Scientist: A loop glutamate, within reach of several binder side chains, stands out in this site on a lipoyl-binding domain-containing protein from Bacillaceae. The binder is a nanobody, and numbering runs sequentially along each chain, with no antibody scheme.

The target is: MFEEMITSPYQGIVHEVLISEETRIYEWEPLFLIKDEAGELFPVKMGVSGEIQSLEVEKGDTVIPGMVLAFVKEELVISACD

The starting nanobody is: DVQLVESGGGVVQPGGSLRLSCVASGYTSSIQIMGWYRQAPGKEREKVAHINIFGRTRYADSAKGRFTISRDESKNTVYLQMNSLRPEDTAAYYCRAHLIGHIENYWGQGTLVTVSS

How do they meet?

Colleague: Every structure and binding outcome here comes from computation, with nothing measured. That glutamate is the target's E56. The binder's H50 and N52 hydrogen-bond to it, and I33 lies against it. In CDR2, binder R56 and R58 form salt bridges with other acidic target residues. Binder Q32, F54, H98 and I100 cover a more hydrophobic area around the target's M67 and V68.

Scientist: Assuming the I100V variant were built, would it beat the starting design at binding?

Colleague: Probably not; they'd be even. I100, in CDR3, rests against the target's I64, G66 and M67. Valine, a carbon shorter, keeps I64 and M67 but gives up G66, apparently at little cost. The starting sequence remains the working design.

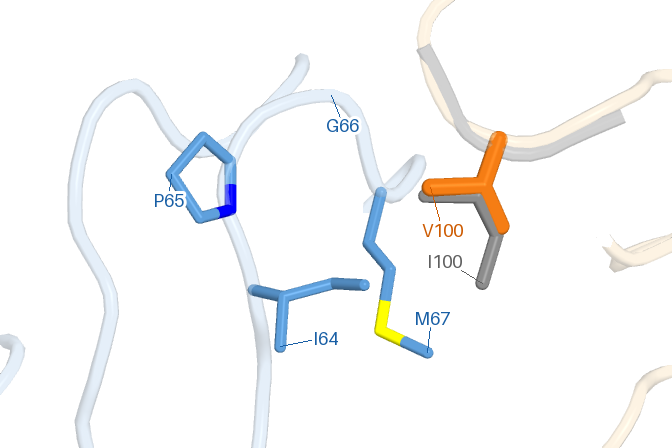
I100V beside target I64, P65, G66 and M67, with the old side chain gray, the new one orange and the target's residues blue. In every panel, a dashed line is a polar contact in that particular model; the description keeps to bonds found in a majority of the models.

Scientist: After N52T, how well does the nanobody bind?

Colleague: Probably less well than before. N52, in CDR2, hydrogen-bonds to the backbone and side chain of target E56. The variant has no reliable placement on the target, so I can only infer that threonine's shorter, branched side chain cannot reproduce the amide's bonds.

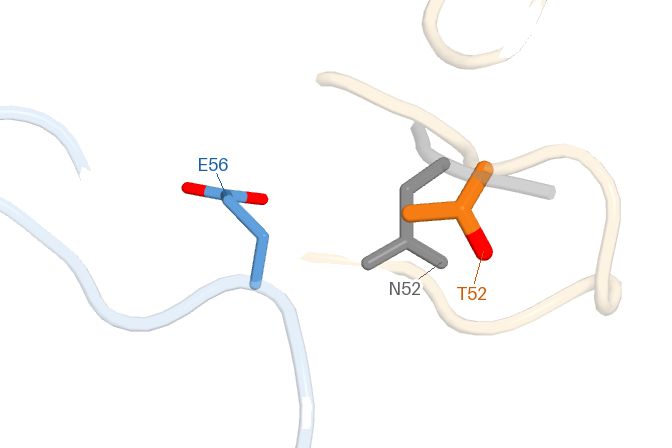
N52T with target E56.

Scientist: Is N52R+F54S expected to keep, gain or lose binding?

Colleague: It is likely to lose a great deal. The N52 amide that bonds to target E56 goes, along with the CDR2 ring of F54, which lies on target D61 and M67. Where the replacements sit is uncertain. Arginine may be too long and serine too small, but this step cannot separate their effects.

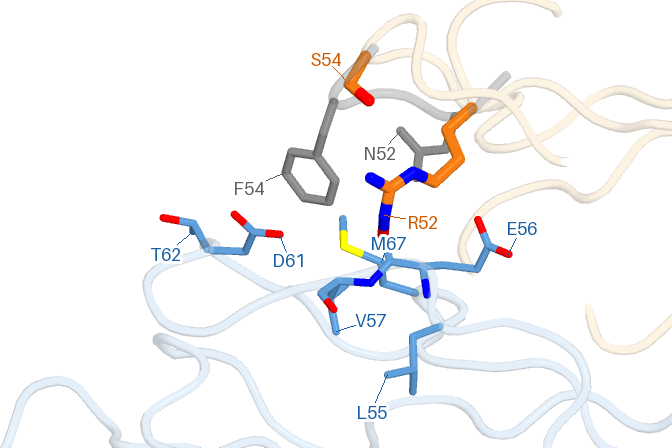
N52R+F54S among target L55, E56, V57, D61, T62 and M67.

Scientist: If the binder carried H50R+I100M, would its binding get stronger?

Colleague: No, it is predicted to weaken. H50, in CDR2, hydrogen-bonds to target E56, and I100 covers target I64, G66 and M67. The variant's contacts are unresolved. Since position 100 tolerates valine, I suspect the long arginine fits poorly despite its complementary charge, though methionine could contribute.

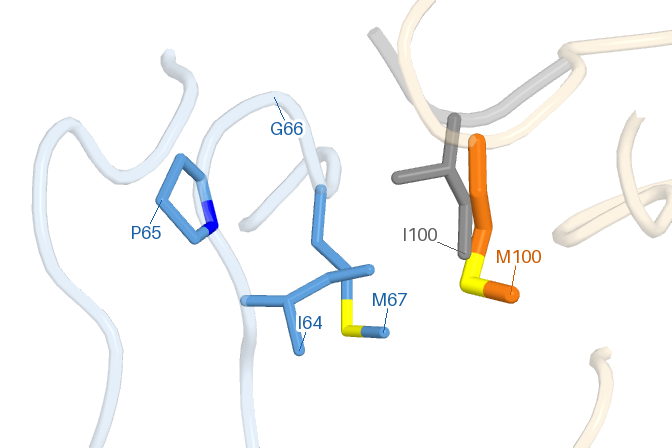
The I100M change beside target I64, P65, G66 and M67.

Scientist: Does I100A make the association less stable?

Colleague: No, predicted stability is about the same. Alanine loses target I64 and only grazes G66 and M67, while binder H50 gains packing against target E56. Together with valine, this suggests that bulk at position 100 matters little. The working design keeps isoleucine.

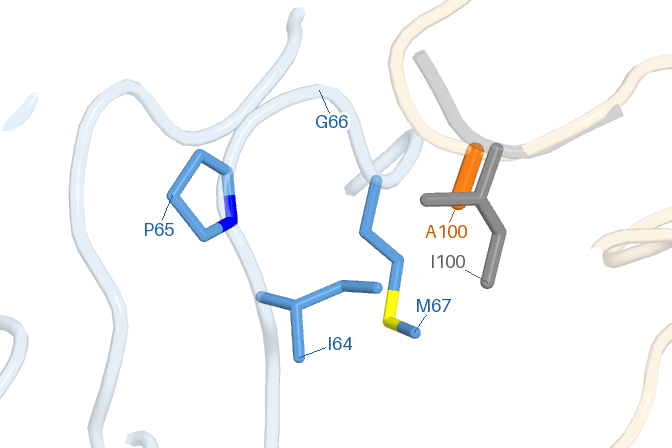
I100A beside target I64, P65, G66 and M67.

Scientist: Does the R56N variant bind more tightly than the working design?

Colleague: No, far less tightly, by prediction. Binder R56 lies along target E58 and forms salt bridges with E58 and D61. No dependable arrangement emerges with asparagine, which is neutral and much shorter, and presumably cannot span those carboxylates.

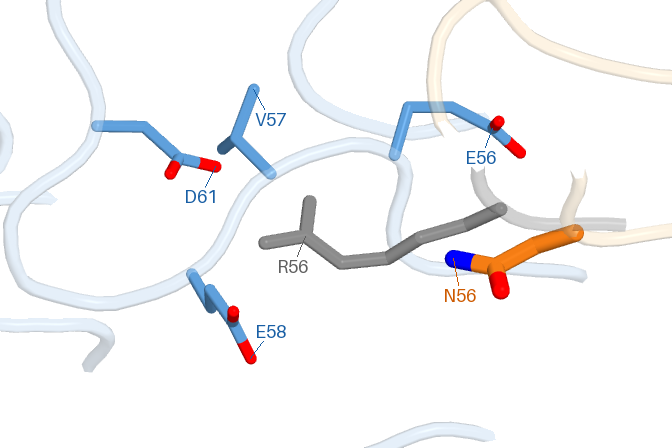
R56N with target E56, V57, E58 and D61.

Scientist: Would an N52D+F54S variant, if built, beat the working design?

Colleague: Probably not; it would fall far short, and its position on the target is unclear. Aspartate replaces the hydrogen-bond donor of N52 with a negative charge beside target E56, which may repel it. Serine also removes the ring that covers target D61 and M67, so either change could be responsible.

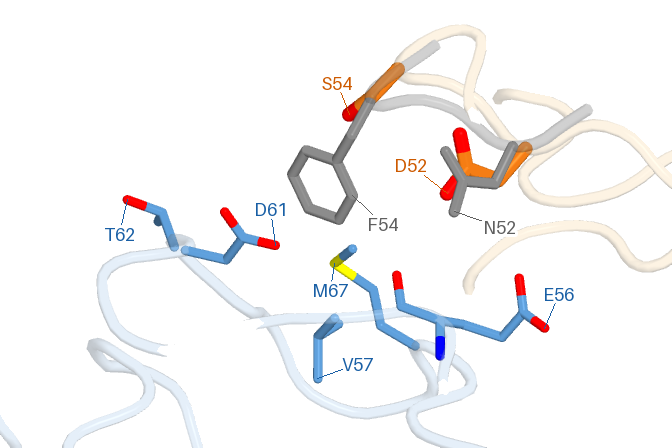
N52D+F54S among target E56, V57, D61, T62 and M67.

Scientist: How well does the nanobody bind after I33T?

Colleague: Probably less well. I33, in CDR1, sits against the target's E56 and F71. Threonine's contacts cannot be assigned, but a smaller, more polar side chain is plausibly a poorer partner for that aromatic ring.

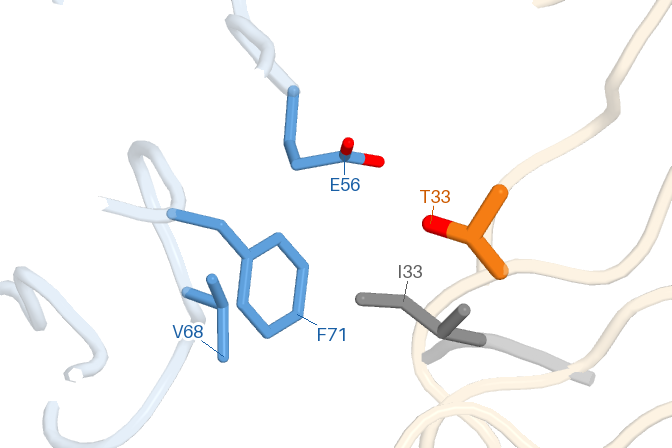
I33T with target E56, V68 and F71.

Scientist: Should I expect N52L+R96N to keep, gain or lose binding?

Colleague: Expect a large loss. Leucine is close to asparagine in size, but its side chain cannot hydrogen-bond to target E56. Binder R96, in CDR3, only brushes target F71. That makes position 52 the likelier cause, although paired changes and an uncertain structure leave it unproven.

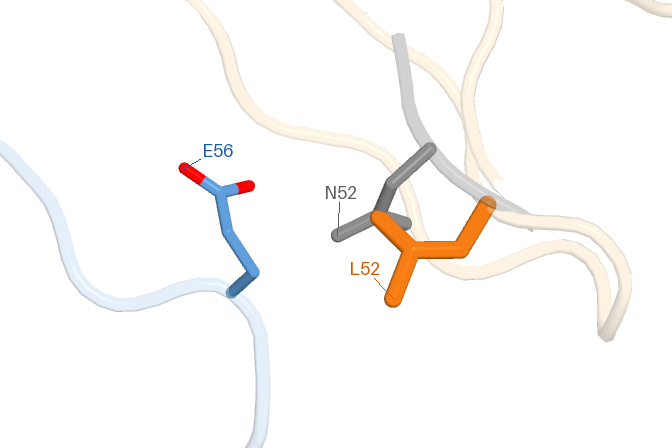
The N52L change with target E56.

Scientist: If the binder carried N52K alone, would binding strengthen?

Colleague: No, it is predicted to weaken sharply. Lysine offers a positive charge to target E56, yet the variant finds no convincing placement. My inference is that this spot needs asparagine's short amide, which reaches backbone and carboxylate together, and that opposite charge is no substitute.

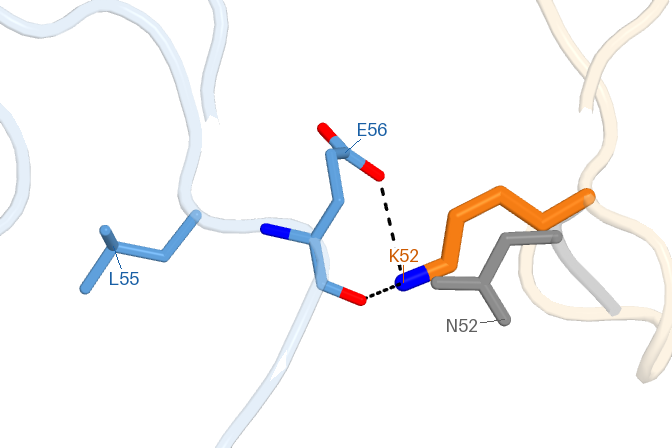
N52K with target L55 and E56.

Scientist: Does R56H+H98I make the association less stable?

Colleague: Yes, it is computed to be less stable. Histidine is shorter than arginine and mostly neutral, so it probably cannot maintain the salt bridges to target E58 and D61. In CDR3, isoleucine replaces the H98 ring that touches target M5 and V68. Neither new side chain can be located reliably, and their shares of the loss are unknown.

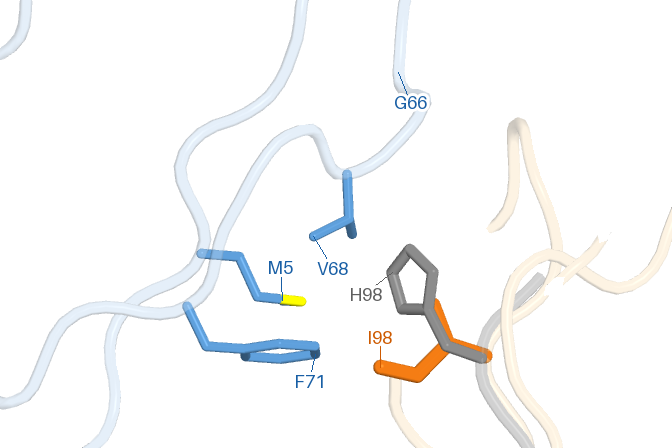
The H98I change, with the variant laid onto the earlier design's pose, near target M5, G66, V68 and F71.

Scientist: Does R58T bind more tightly than the working design?

Colleague: No, it is expected to bind about as tightly. Binder R58 forms a salt bridge with target E21 and leans on S54. Threonine makes no lasting contact, and the hydrogen bond from binder H50 to target E56 also disappears. The contacts don't explain why this costs so little, though the E21 bridge appears dispensable. The change is not kept.

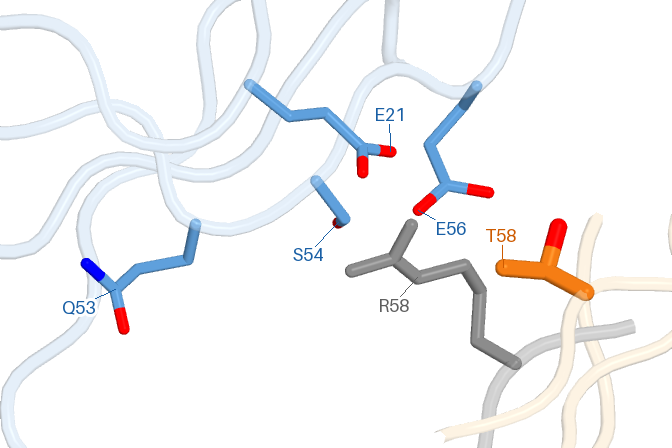
R58T with target E21, Q53, S54 and E56.

Scientist: Assuming I33W were built, would it beat the working design?

Colleague: Probably not; it would fall short. Isoleucine fits against target E56 and F71, whereas the tryptophan variant has no well-defined fit. Its large ring may crowd the space. With threonine also unfavorable, position 33 seems to suit a medium-sized hydrophobic residue.

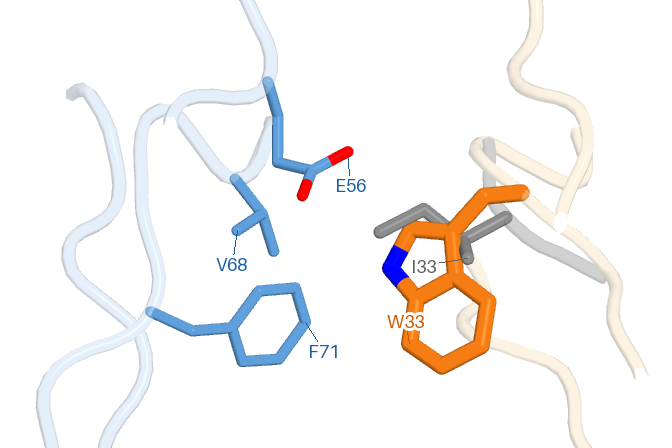
I33W with target E56, V68 and F71.

Scientist: After R56V, how well does it bind?

Colleague: Probably far less well. Valine has neither the charge nor the length with which arginine engages target E58 and D61, and the modelled complex becomes unreliable. Like the asparagine and histidine variants, this points to a need for a long, positive side chain.

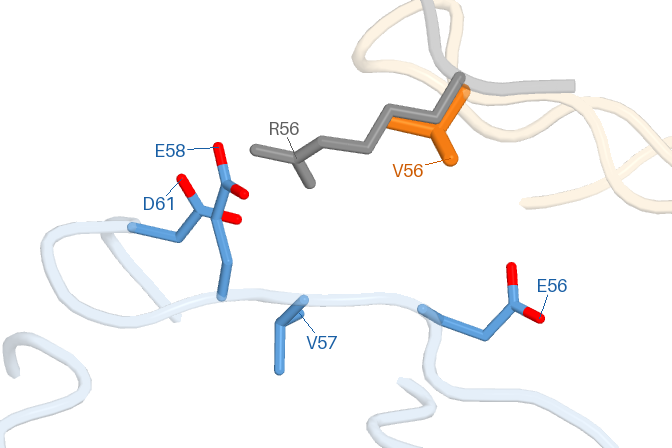
R56V with target E56, V57, E58 and D61.

Scientist: Is N52H+R96I likely to keep, gain or lose binding?

Colleague: It is likely to lose binding. The changes replace the amide bonded to target E56 and the arginine that skims target F71, leaving the new contacts in doubt. Histidine can hydrogen-bond, but its ring may not match asparagine's geometry. Isoleucine's part is not isolated. The working design is still the starting sequence.

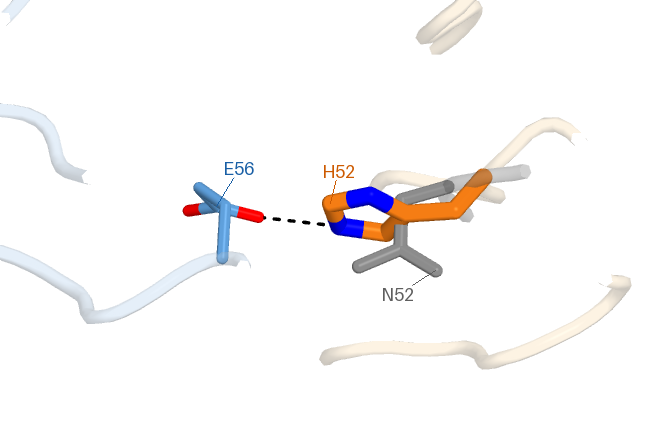
The N52H change with target E56.

Scientist: If the binder carried R58H, would its binding get stronger?

Colleague: Yes, it is predicted to get stronger. Histidine gives up the salt bridge to target E21, stays against S54 and adds a hydrogen bond to the backbone of L55. Binder H50 also gains packing on target E56. A compact polar ring seems to suit this target strand better than flexible arginine, while reaching what threonine cannot. R58H enters the working design.

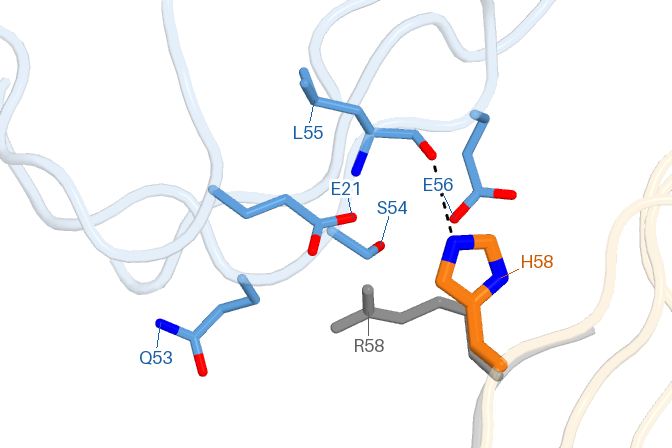
R58H with target E21, Q53, S54, L55 and E56.

Scientist: Does adding I53N+N105P make the association less stable?

Colleague: No, the modelled association becomes more stable. In CDR2, I53 rests on target M67, which asparagine hardly reaches. Position 105, in CDR3, has no persistent target contact before or after. Meanwhile binder H98 shifts its packing from target V68 to F71. Proline may stiffen the loop helpfully, but the contacts don't establish that, and neither change can take the credit alone. Both are carried forward.

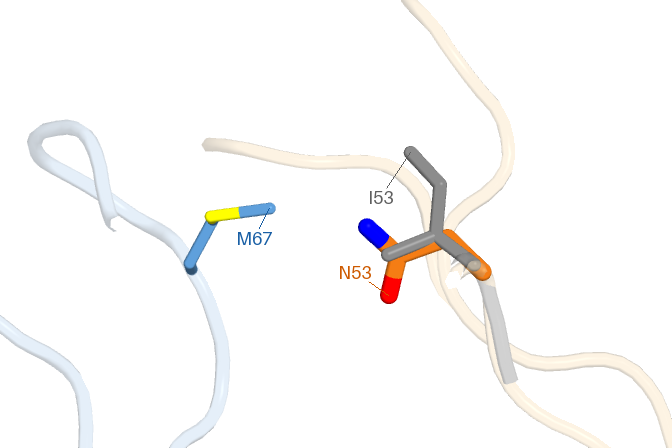
The I53N change with target M67.

Scientist: With H50Q, does it bind more tightly than this working design?

Colleague: No, less tightly, according to the prediction. H50 both hydrogen-bonds to target E56 and presses against it, and glutamine keeps only the bond. Binder N52 also loses its bond to the E56 side chain, H58 comes away from target S54, and framework K47 loses a salt bridge to target E3. The ring may help hold the surrounding interface in position, so H50 stays.

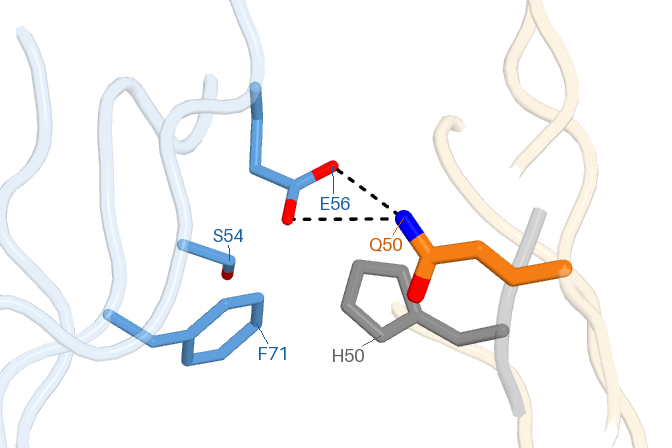
H50Q with target S54, E56 and F71.

Scientist: Assuming R96V were built, would it beat the working design?

Colleague: Most likely, yes. In the working design, binder R96 now forms a salt bridge with target E3, whereas valine makes no sustained target contact. The contacts therefore don't explain the gain. Valine might support the base of CDR3 while binder K47 pairs with E3, but that is conjecture. The change is kept.

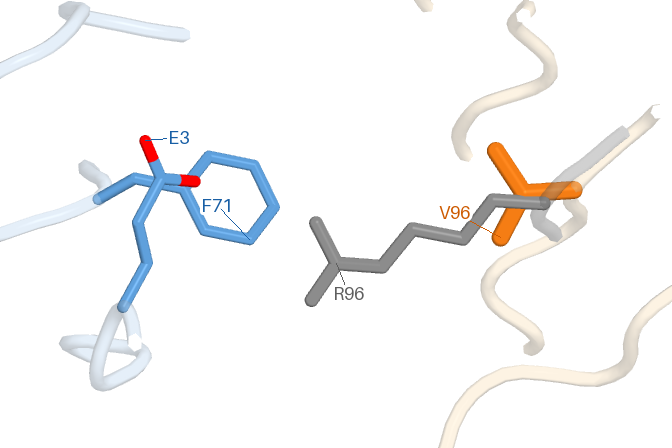
R96V with target E3 and F71.

Scientist: Which design comes out best overall?

Colleague: The one carrying I53N+R58H+R96V+N105P. It is predicted to bind far better than the start, with moderate confidence in the modelled interface.

Its sequence is: DVQLVESGGGVVQPGGSLRLSCVASGYTSSIQIMGWYRQAPGKEREKVAHINNFGRTHYADSAKGRFTISRDESKNTVYLQMNSLRPEDTAAYYCVAHLIGHIEPYWGQGTLVTVSS

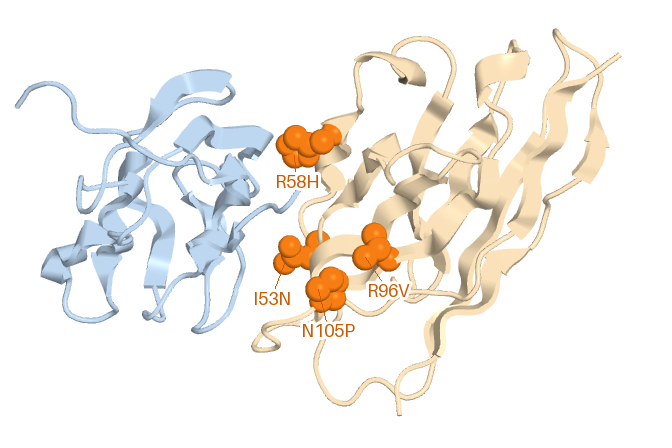
The whole final complex, with the target pale blue, the binder pale orange and the side chains that differ from the start as orange spheres.

Scientist: What does this target want from a binder?

Colleague: The predictions favor a close fit around target E56, with the binder supplying an asparagine amide at 52, a histidine ring at 50 and a medium-sized hydrophobic residue at 33 that also meets target F71. They favor arginine at binder position 56 for target E58 and D61. At binder position 58 they favor histidine, which in the final complex lies on target S54 and hydrogen-bonds to E21 and the L55 backbone.

Around target M67, binder Q32, F54 and I100 provide cover, and G101 bonds backbone to backbone with target G66. Position 100 tolerates smaller hydrophobic residues. Keeping F54 looks prudent, though it only ever changes alongside N52. Valine at 96 and the pairing of N53 with P105 are favored despite little direct contact.

The predictions argue against replacing N52, even with a positive residue, putting a shorter, neutral residue in place of R56, exchanging the H50 ring for glutamine, or making position 33 small and polar or very bulky. They also favor judging each salt bridge separately on this acidic surface: the binder's arginine at 56 appears to carry the interface, while those at 58 and 96 can be improved upon.